Editing a nanobody against a bacterial peptidyl-prolyl cis-trans isomerase

The target is a bacterial peptidyl-prolyl cis-trans isomerase: MVVPTTPAPTSMEVADLIKGTGTVLKTGDKFTAQYVLADYASHNDLQSSWSQGGFSATLSTGNLIAGWVKGLPGMKVGGRRELIIPPSLAYGAAGQSGIPGNDTLVFIVDLLKIG

The starting binder is a nanobody, numbered sequentially along its chain: QVQLVESGGGLVQAGGSLRLSCAASGRISNFDTMGWFRQAPGKERDIVAAINTRDGRTYYADSVKGRFTISRDNAKNTVYLQMNSLKPEDTAVYYCNAEKFRRPPFVNEGSWGQGTQVTVSS

Backbone model:
Amino acid sequence: MVVPTTPAPTSMEVADLIKGTGTVLKTGDKFTAQYVLADYASHNDLQSSWSQGGFSATLSTGNLIAGWVKGLPGMKVGGRRELIIPPSLAYGAAGQSGIPGNDTLVFIVDLLKIG
Amino acid sequence: QVQLVESGGGLVQAGGSLRLSCAASGRISNFDTMGWFRQAPGKERDIVAAINTRDGRTYYADSVKGRFTISRDNAKNTVYLQMNSLKPEDTAVYYCNAEKFRRPPFVNEGSWGQGTQVTVSS
């Protein structure tokens, strides 16, 4: 097996894994989503919201990490988007429970509903 | 709301030392991370050092590694920054920060002090 040698990206990367067909998400919208969160370097899963049936939030600065606020607009309901988020757009040096400081994060996000 | 009050700043010659203190009005064990940031005139506020209040792990910006040490005293609800081998480039207002973790993808809840001036003369 070949261990990946690609360093973590210095800027956020966004990719649609499944394009949705419904309403388009905008900054400021209330939405419902599910996600898997993994560590970029180890590829290990850190957390998931799938067992809780997702969560609802407002897509706004000061509420959600900058990577979500910058990376999710344009997503359509029913879509799945991958976000590779550098620590400056996530939890920085402080980190988070189970997330070391200065850690690059991978989110796989399913947009379930807007409103 | 928890108040954070910095002290220990002042004027010091290059190569000298200062010790900053951040006194919290409540228990520092109620936060997940505490740390120090600095802001020089005309510049953005930058991380200097942080300490995880649960496990004691520390983080240091590259520019201060080996010169600065962050520590805490839970009984006094105080976080310290020992600054050795000070350089003129360390001149800034130093701010204490405390953060309580939320679930991803929510931002952490943060509190900030009002800052203490550190001036390093050449």

All structures and effects on binding described here are computed predictions, not laboratory measurements.

Round 1 puts aspartate in place of the binder's Asn108, a CDR3 residue that rests against target Tyr91 and hydrogen-bonds to Gln96 and the Gly95 backbone. The edit is predicted to compromise affinity, so the starting design remains the baseline, the best design so far. The variant has no reliable placement on the target. Aspartate adds a negative charge and removes a hydrogen-bond donor, and either change might be costly in this sequence.

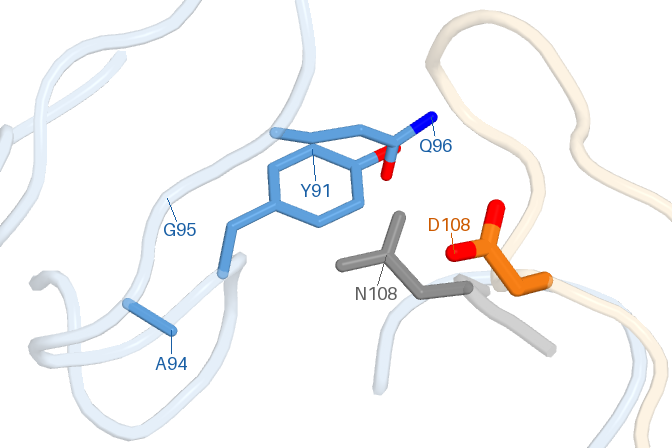
Aspartate (orange) in place of binder Asn108 (gray), with target Tyr91, Ala94, Gly95 and Gln96 (blue). Here and below, any dashes link polar atoms that lie close in one sampled model; the description keeps to bonds found in a majority of the models.

Round 2 repeats that edit and adds tyrosine in place of Phe106, a CDR3 residue that contacts target Phe55, Ala57, Asn63 and Leu64 and bonds through its backbone to Tyr91. Per the model, binding moves downward from the baseline, and both edits are dropped. The complex is again uncertain, and the effect of tyrosine cannot be separated from that of aspartate.

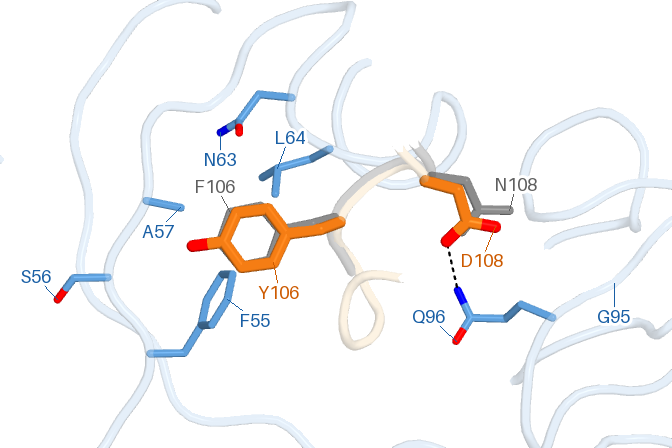
Tyrosine and aspartate in place of binder Phe106 and Asn108, with target Phe55, Leu64 and Gln96.

Round 3 pairs tyrosine in place of Phe106 with threonine in place of CDR3 Arg102, whose backbone hydrogen-bonds to target Gln96. By the model's reckoning, the variant is a stronger binder, and it becomes the baseline. Threonine keeps the backbone bond and adds a side-chain bond to Gln96, while tyrosine retains the old ring's contacts except that with target Ala57. The added bond may help, but neither edit is tested alone.

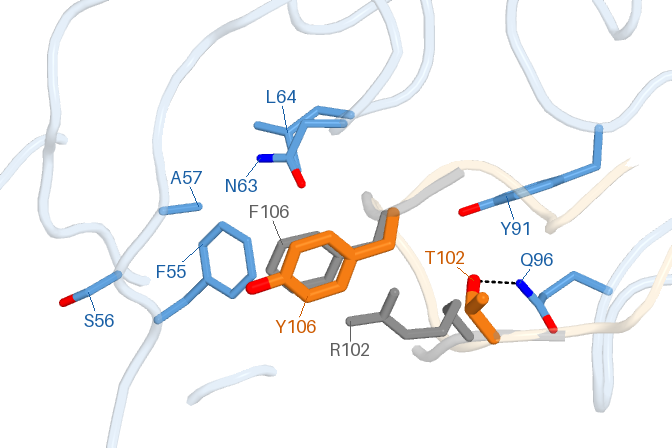
Threonine and tyrosine in place of binder Arg102 and Phe106, with target Phe55, Tyr91 and Gln96.

Round 4 restores arginine in place of binder Thr102 and puts glutamine in place of CDR1 Thr33, which touches target Ala94 and bonds to its backbone. This binder is predicted to engage the target about as tightly as the baseline, which stays. Glutamine preserves the Ala94 bond, and arginine keeps only the backbone bond to target Gln96. Threonine's extra bond therefore seems dispensable, unless glutamine compensates.

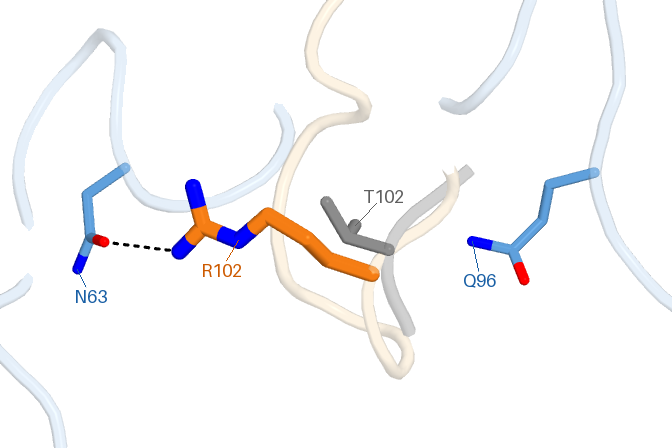
Arginine in place of binder Thr102, with target Asn63 and Gln96.

Round 5 returns phenylalanine in place of binder Tyr106 and puts tyrosine in place of the neighboring Pro105. That proline nestles among target Tyr35, Phe55, Trp68 and Phe107 and pairs backbone to backbone with Ile65. The edits severely compromise predicted affinity and are discarded. No dependable complex emerges. Since the starting design accommodates phenylalanine, the likelier cause is a bulky tyrosine crowding an aromatic pocket that suits proline's compact ring.

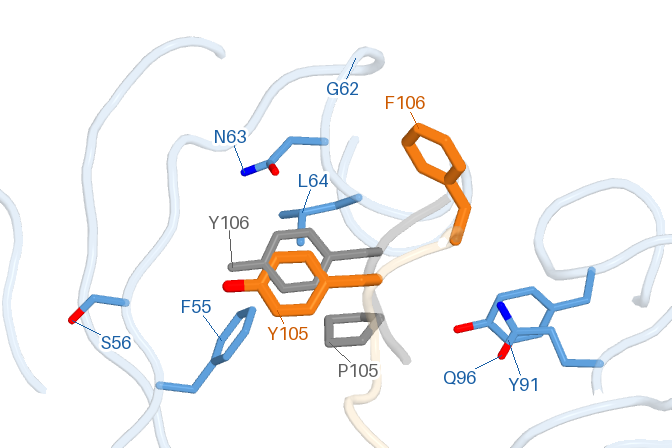
Tyrosine and phenylalanine in place of binder Pro105 and Tyr106, with target Phe55, Leu64 and Tyr91.

Round 6 combines lysine in place of CDR3 Glu99, which grazes target Ala94, with aspartate in place of binder Asn108, still bonded to target Gly95 and Gln96. Modelled binding moves upward, and both edits enter the baseline. Neither new residue holds a lasting contact with the target. Instead, binder Asp32 now meets target Gln96 and hydrogen-bonds to Ser97, while binder Thr33, Phe101 and Thr102 give up some contacts.

Aspartate alone is unfavorable in round 1, so its effect evidently depends on context. One possibility is that lysine relieves a repulsion between acidic residues at binder positions 99 and 108, letting the loop settle differently.

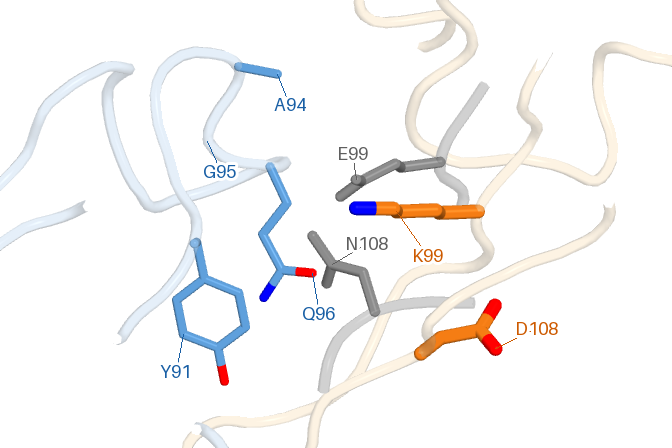
Lysine and aspartate in place of binder Glu99 and Asn108, with target Tyr91, Ala94, Gly95 and Gln96.

Round 7 revisits glutamine in place of binder Thr33, now only skimming target Ala94 to Gln96, and arginine in place of binder Thr102, backbone-bonded to Gln96. The model reckons this a weaker binder than the baseline, which stands. The backbone bond survives, but binder Asp32 loses its new contacts with target Gln96 and Ser97. That may explain why a previously neutral pair now carries a cost.

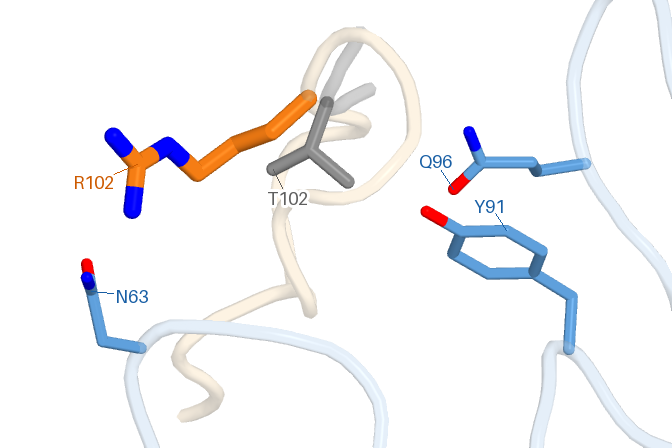
Arginine in place of binder Thr102, with target Asn63, Tyr91 and Gln96.

Round 8 puts asparagine in place of Lys100 and leucine in place of Phe101, both in CDR3. The lysine brushes target Gln96, and the ring lies against Gln96 and Ser97. The variant is expected to engage the target far less tightly and is set aside. Asparagine still brushes Gln96, but leucine finds no stable contact and binder Asp32 loosens. A broad, flat ring may support this surface better, though the lysine could also matter.

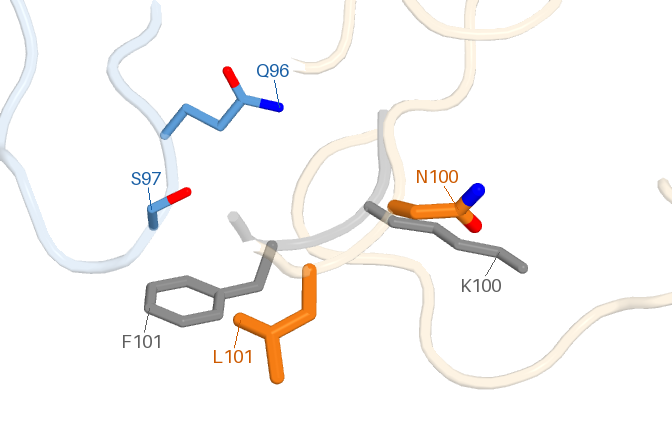
Asparagine and leucine in place of binder Lys100 and Phe101, with target Gln96 and Ser97.

Round 9 tries leucine in place of Thr33 and glutamine in place of Thr102, the binder threonines beside target Ala94 to Gln96. The edits sharply reduce predicted affinity and are not kept. Leucine settles against Ala94 and glutamine retains the backbone bond, yet binder Asp32 again loses its bonds to target Ser97. The added nonpolar contact seems a poor exchange.

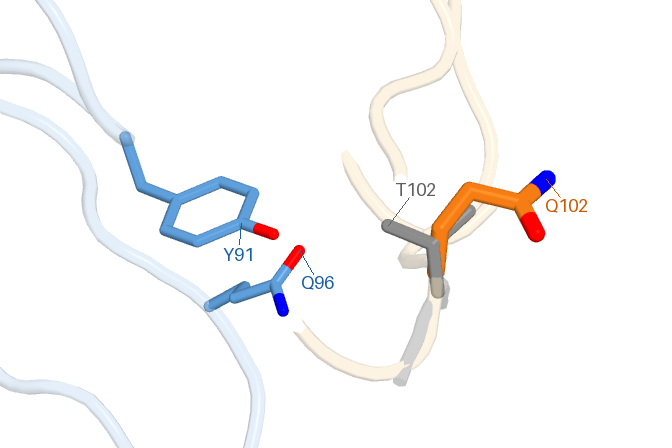
Glutamine in place of binder Thr102, with target Tyr91 and Gln96.

Round 10 puts alanine in place of CDR3 Val107, which lies against target Gly62, Leu64 and Ile65 and pairs with the Asn63 backbone. Per the model, binding moves steeply downward, so valine stays. Alanine keeps the backbone bond and the Leu64 contact but no longer reaches Gly62 or Ile65. Binder Asp108 gains contacts while Asp32 loses some. Valine's branched side chain probably fills space that a methyl group leaves empty.

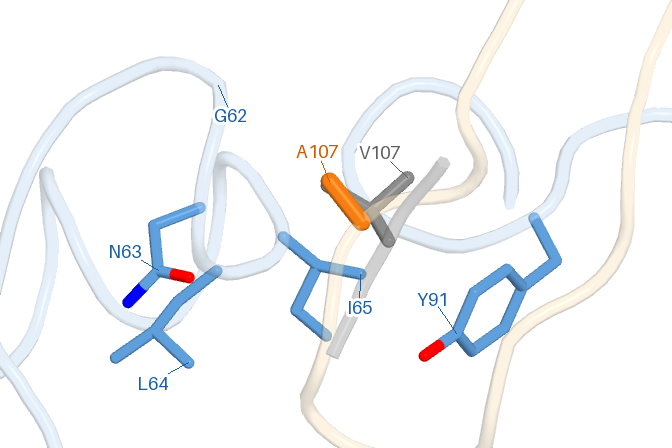
Alanine in place of binder Val107, with target Gly62, Asn63, Leu64 and Ile65.

Round 11 puts isoleucine in place of both the binder's lightly engaged Thr33 and its Pro104. This CDR3 proline contacts target Leu37, Gln47, Tyr91 and Ile99, and its backbone bonds to Tyr35 and Gln47. By the model's reckoning, the variant is a much weaker binder, and the baseline holds. Ile104 additionally reaches target Phe107 but loses the Gln47 bond, Ile33 only grazes target Ala94, and binder Asp32 sheds contacts. Losing proline's rigidity is a plausible cause, although the edits are not separated.

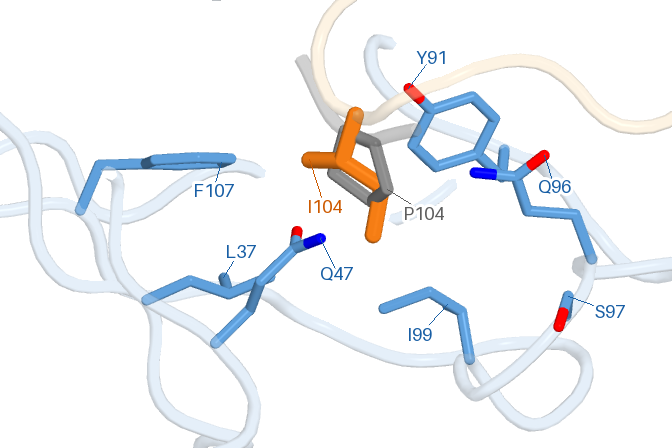
Isoleucine in place of binder Pro104, with target Leu37, Gln47, Tyr91, Ile99 and Phe107.

Round 12 puts aspartate in place of CDR3 Gly110, which has no persistent contact with the target. The edit greatly compromises predicted affinity and is dropped. The model cannot place the variant with confidence, so contacts offer no explanation. Glycine may permit a backbone shape that the loop needs.

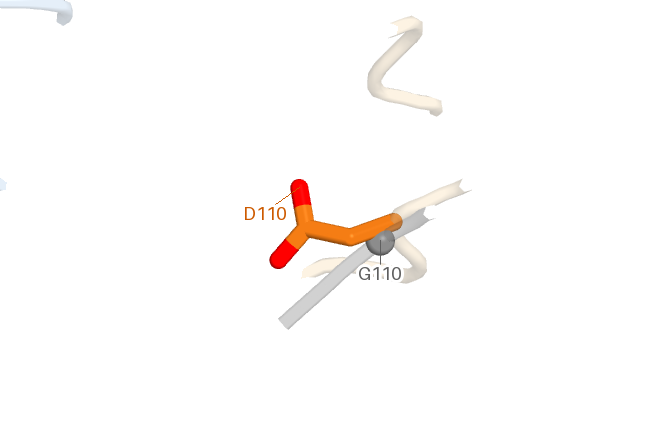
Aspartate in place of binder Gly110, with no target residue near enough to show.

Round 13 puts glutamine in place of binder Tyr106 and tryptophan in place of Val107. Together the old residues cover target Phe55, Ala57 and Gly62 to Ile65, and tyrosine now bonds to the target's Ser56 backbone. Computed binding falls far below the baseline, and neither edit is kept. Of tyrosine's side-chain contacts, glutamine retains only Phe55, while tryptophan extends to target Tyr91 and Gln96. Loss of the tyrosine ring, crowding by tryptophan, or both could be responsible.

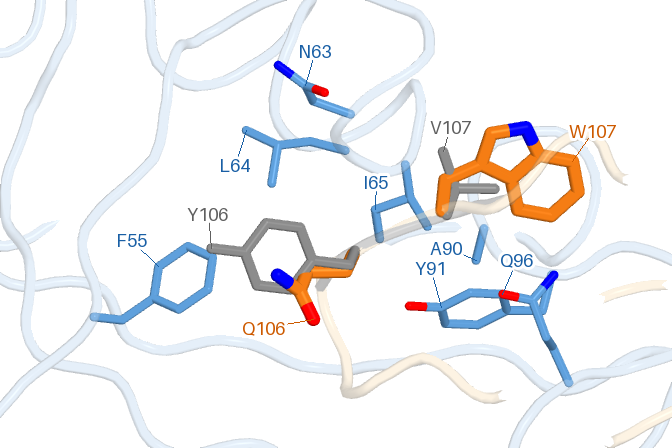
Glutamine and tryptophan in place of binder Tyr106 and Val107, with target Phe55, Leu64, Tyr91 and Gln96.

Round 14 puts phenylalanine in place of CDR2 Asn52, which hydrogen-bonds to target Ser97. The model reckons the variant a stronger binder, and it becomes the baseline. The ring lies along target Ala94, Gly95 and Gln96. Binder Asp55 and Arg57 gain bonds to the target backbone at Gly98 and Ile99, respectively, while binder Asp32 loses some contacts. The flat ring probably suits the exposed backbone around glycine and draws CDR2 onto this loop.

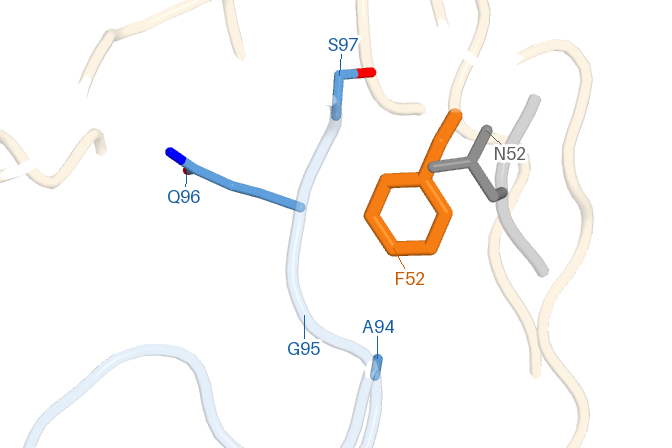
Phenylalanine in place of binder Asn52, with target Ala94, Gly95, Gln96 and Ser97.

Round 15 puts proline in place of binder Val107, the backbone partner of target Asn63. This binder is predicted to engage the target far less tightly than the baseline and is discarded. Its bound position is uncertain. Proline lacks an amide hydrogen and restricts the chain, so it probably disrupts the backbone pairing.

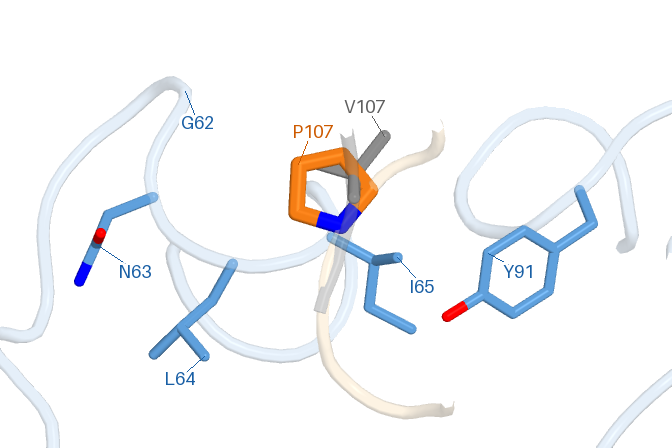
Proline in place of binder Val107, with target Gly62, Asn63, Leu64 and Ile65.

Round 16 combines glutamine in place of CDR2 Asp55, which contacts target Ser97 and Gly98, with valine in place of binder Pro105 in the aromatic pocket. The edits severely compromise modelled affinity and are not retained. No trustworthy complex results. Both tested replacements of Pro105 accompany large losses, suggesting that its ring matters, though neither is made alone.

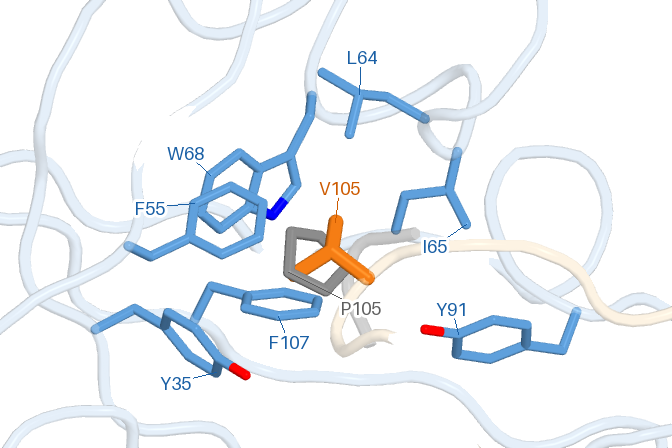
Valine in place of binder Pro105, with target Tyr35, Phe55, Trp68 and Phe107.

Round 17 puts tryptophan in place of binder Tyr106 and isoleucine in place of Val107, the pair covering target Phe55 to Ala57 and Gly62 to Ile65. Per the model, binding moves sharply downward, and the baseline stays. The new side chains rest on the same neighbors, but the bond to target Ser56 disappears, as does that between binder Arg57 and target Gln96. The extra bulk may shift the binder out of its closest fit.

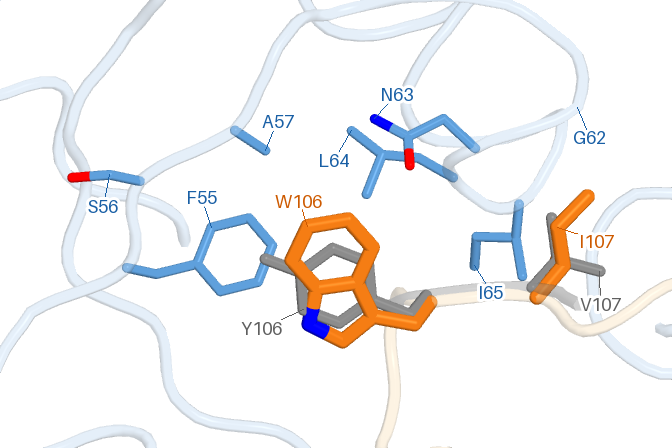
Tryptophan and isoleucine in place of binder Tyr106 and Val107, with target Phe55, Ser56, Asn63 and Ile65.

Round 18 puts glycine in place of CDR3 Arg103, which skims target Gln47, Gln52, Tyr91 and Gln96, and leucine in place of binder Tyr106, the partner of target Ser56. By the model's reckoning, this is a weaker binder, and it is set aside. Leucine's side chain reaches only target Phe55, glycine merely grazes Tyr91, and binder Thr102 loses its backbone bond to Gln96. Reduced packing and a more flexible loop may both contribute.

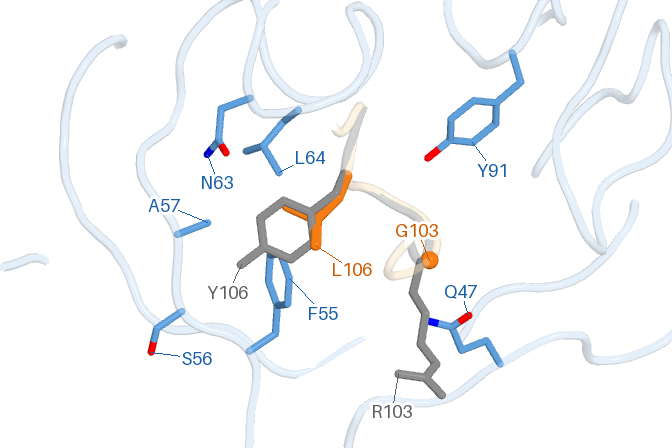
Glycine and leucine in place of binder Arg103 and Tyr106, with target Gln47, Phe55 and Tyr91.

The best design overall comes from round 14 and carries Phe52, Lys99, Thr102, Tyr106 and Asp108. It is predicted to bind far better than the starting design, with a confidently modelled interface.

Its sequence is: QVQLVESGGGLVQAGGSLRLSCAASGRISNFDTMGWFRQAPGKERDIVAAIFTRDGRTYYADSVKGRFTISRDNAKNTVYLQMNSLKPEDTAVYYCNAKKFTRPPYVDEGSWGQGTQVTVSS

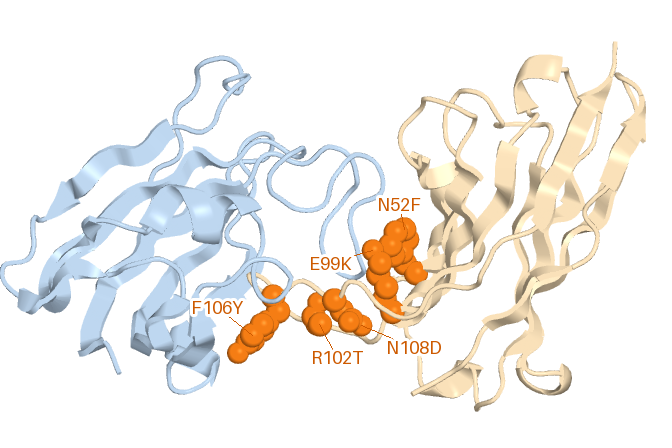
The whole final complex, with the target pale blue, the binder pale orange and the side chains that differ from the start as orange spheres.

Against this target, the predictions favor an interface built on binder residues 104 to 107. Proline suits positions 104 and 105, the latter filling the target's aromatic pocket. Tyrosine at 106 offers a ring to target Phe55 and Leu64 and a hydroxyl to the Ser56 backbone. Valine at 107 supplies modest nonpolar bulk and a backbone free to pair with target Asn63. The target loop from Ala93 to Ile99 provides a second surface, where the predictions favor aromatic rings at binder positions 52 and 101, supported by hydrogen bonds from binder Asp32, Asp55, Arg57 and Thr102.

The predictions disfavor variants that replace either proline, shrink or enlarge the Tyr106 and Val107 pair, or put proline at 107 or aspartate at 110, although many of these edits are seen only in combination. Binder residues without steady target contacts also deserve care: glycine is best kept at 110, and aspartate at 108 is favored only in designs that also carry Lys99.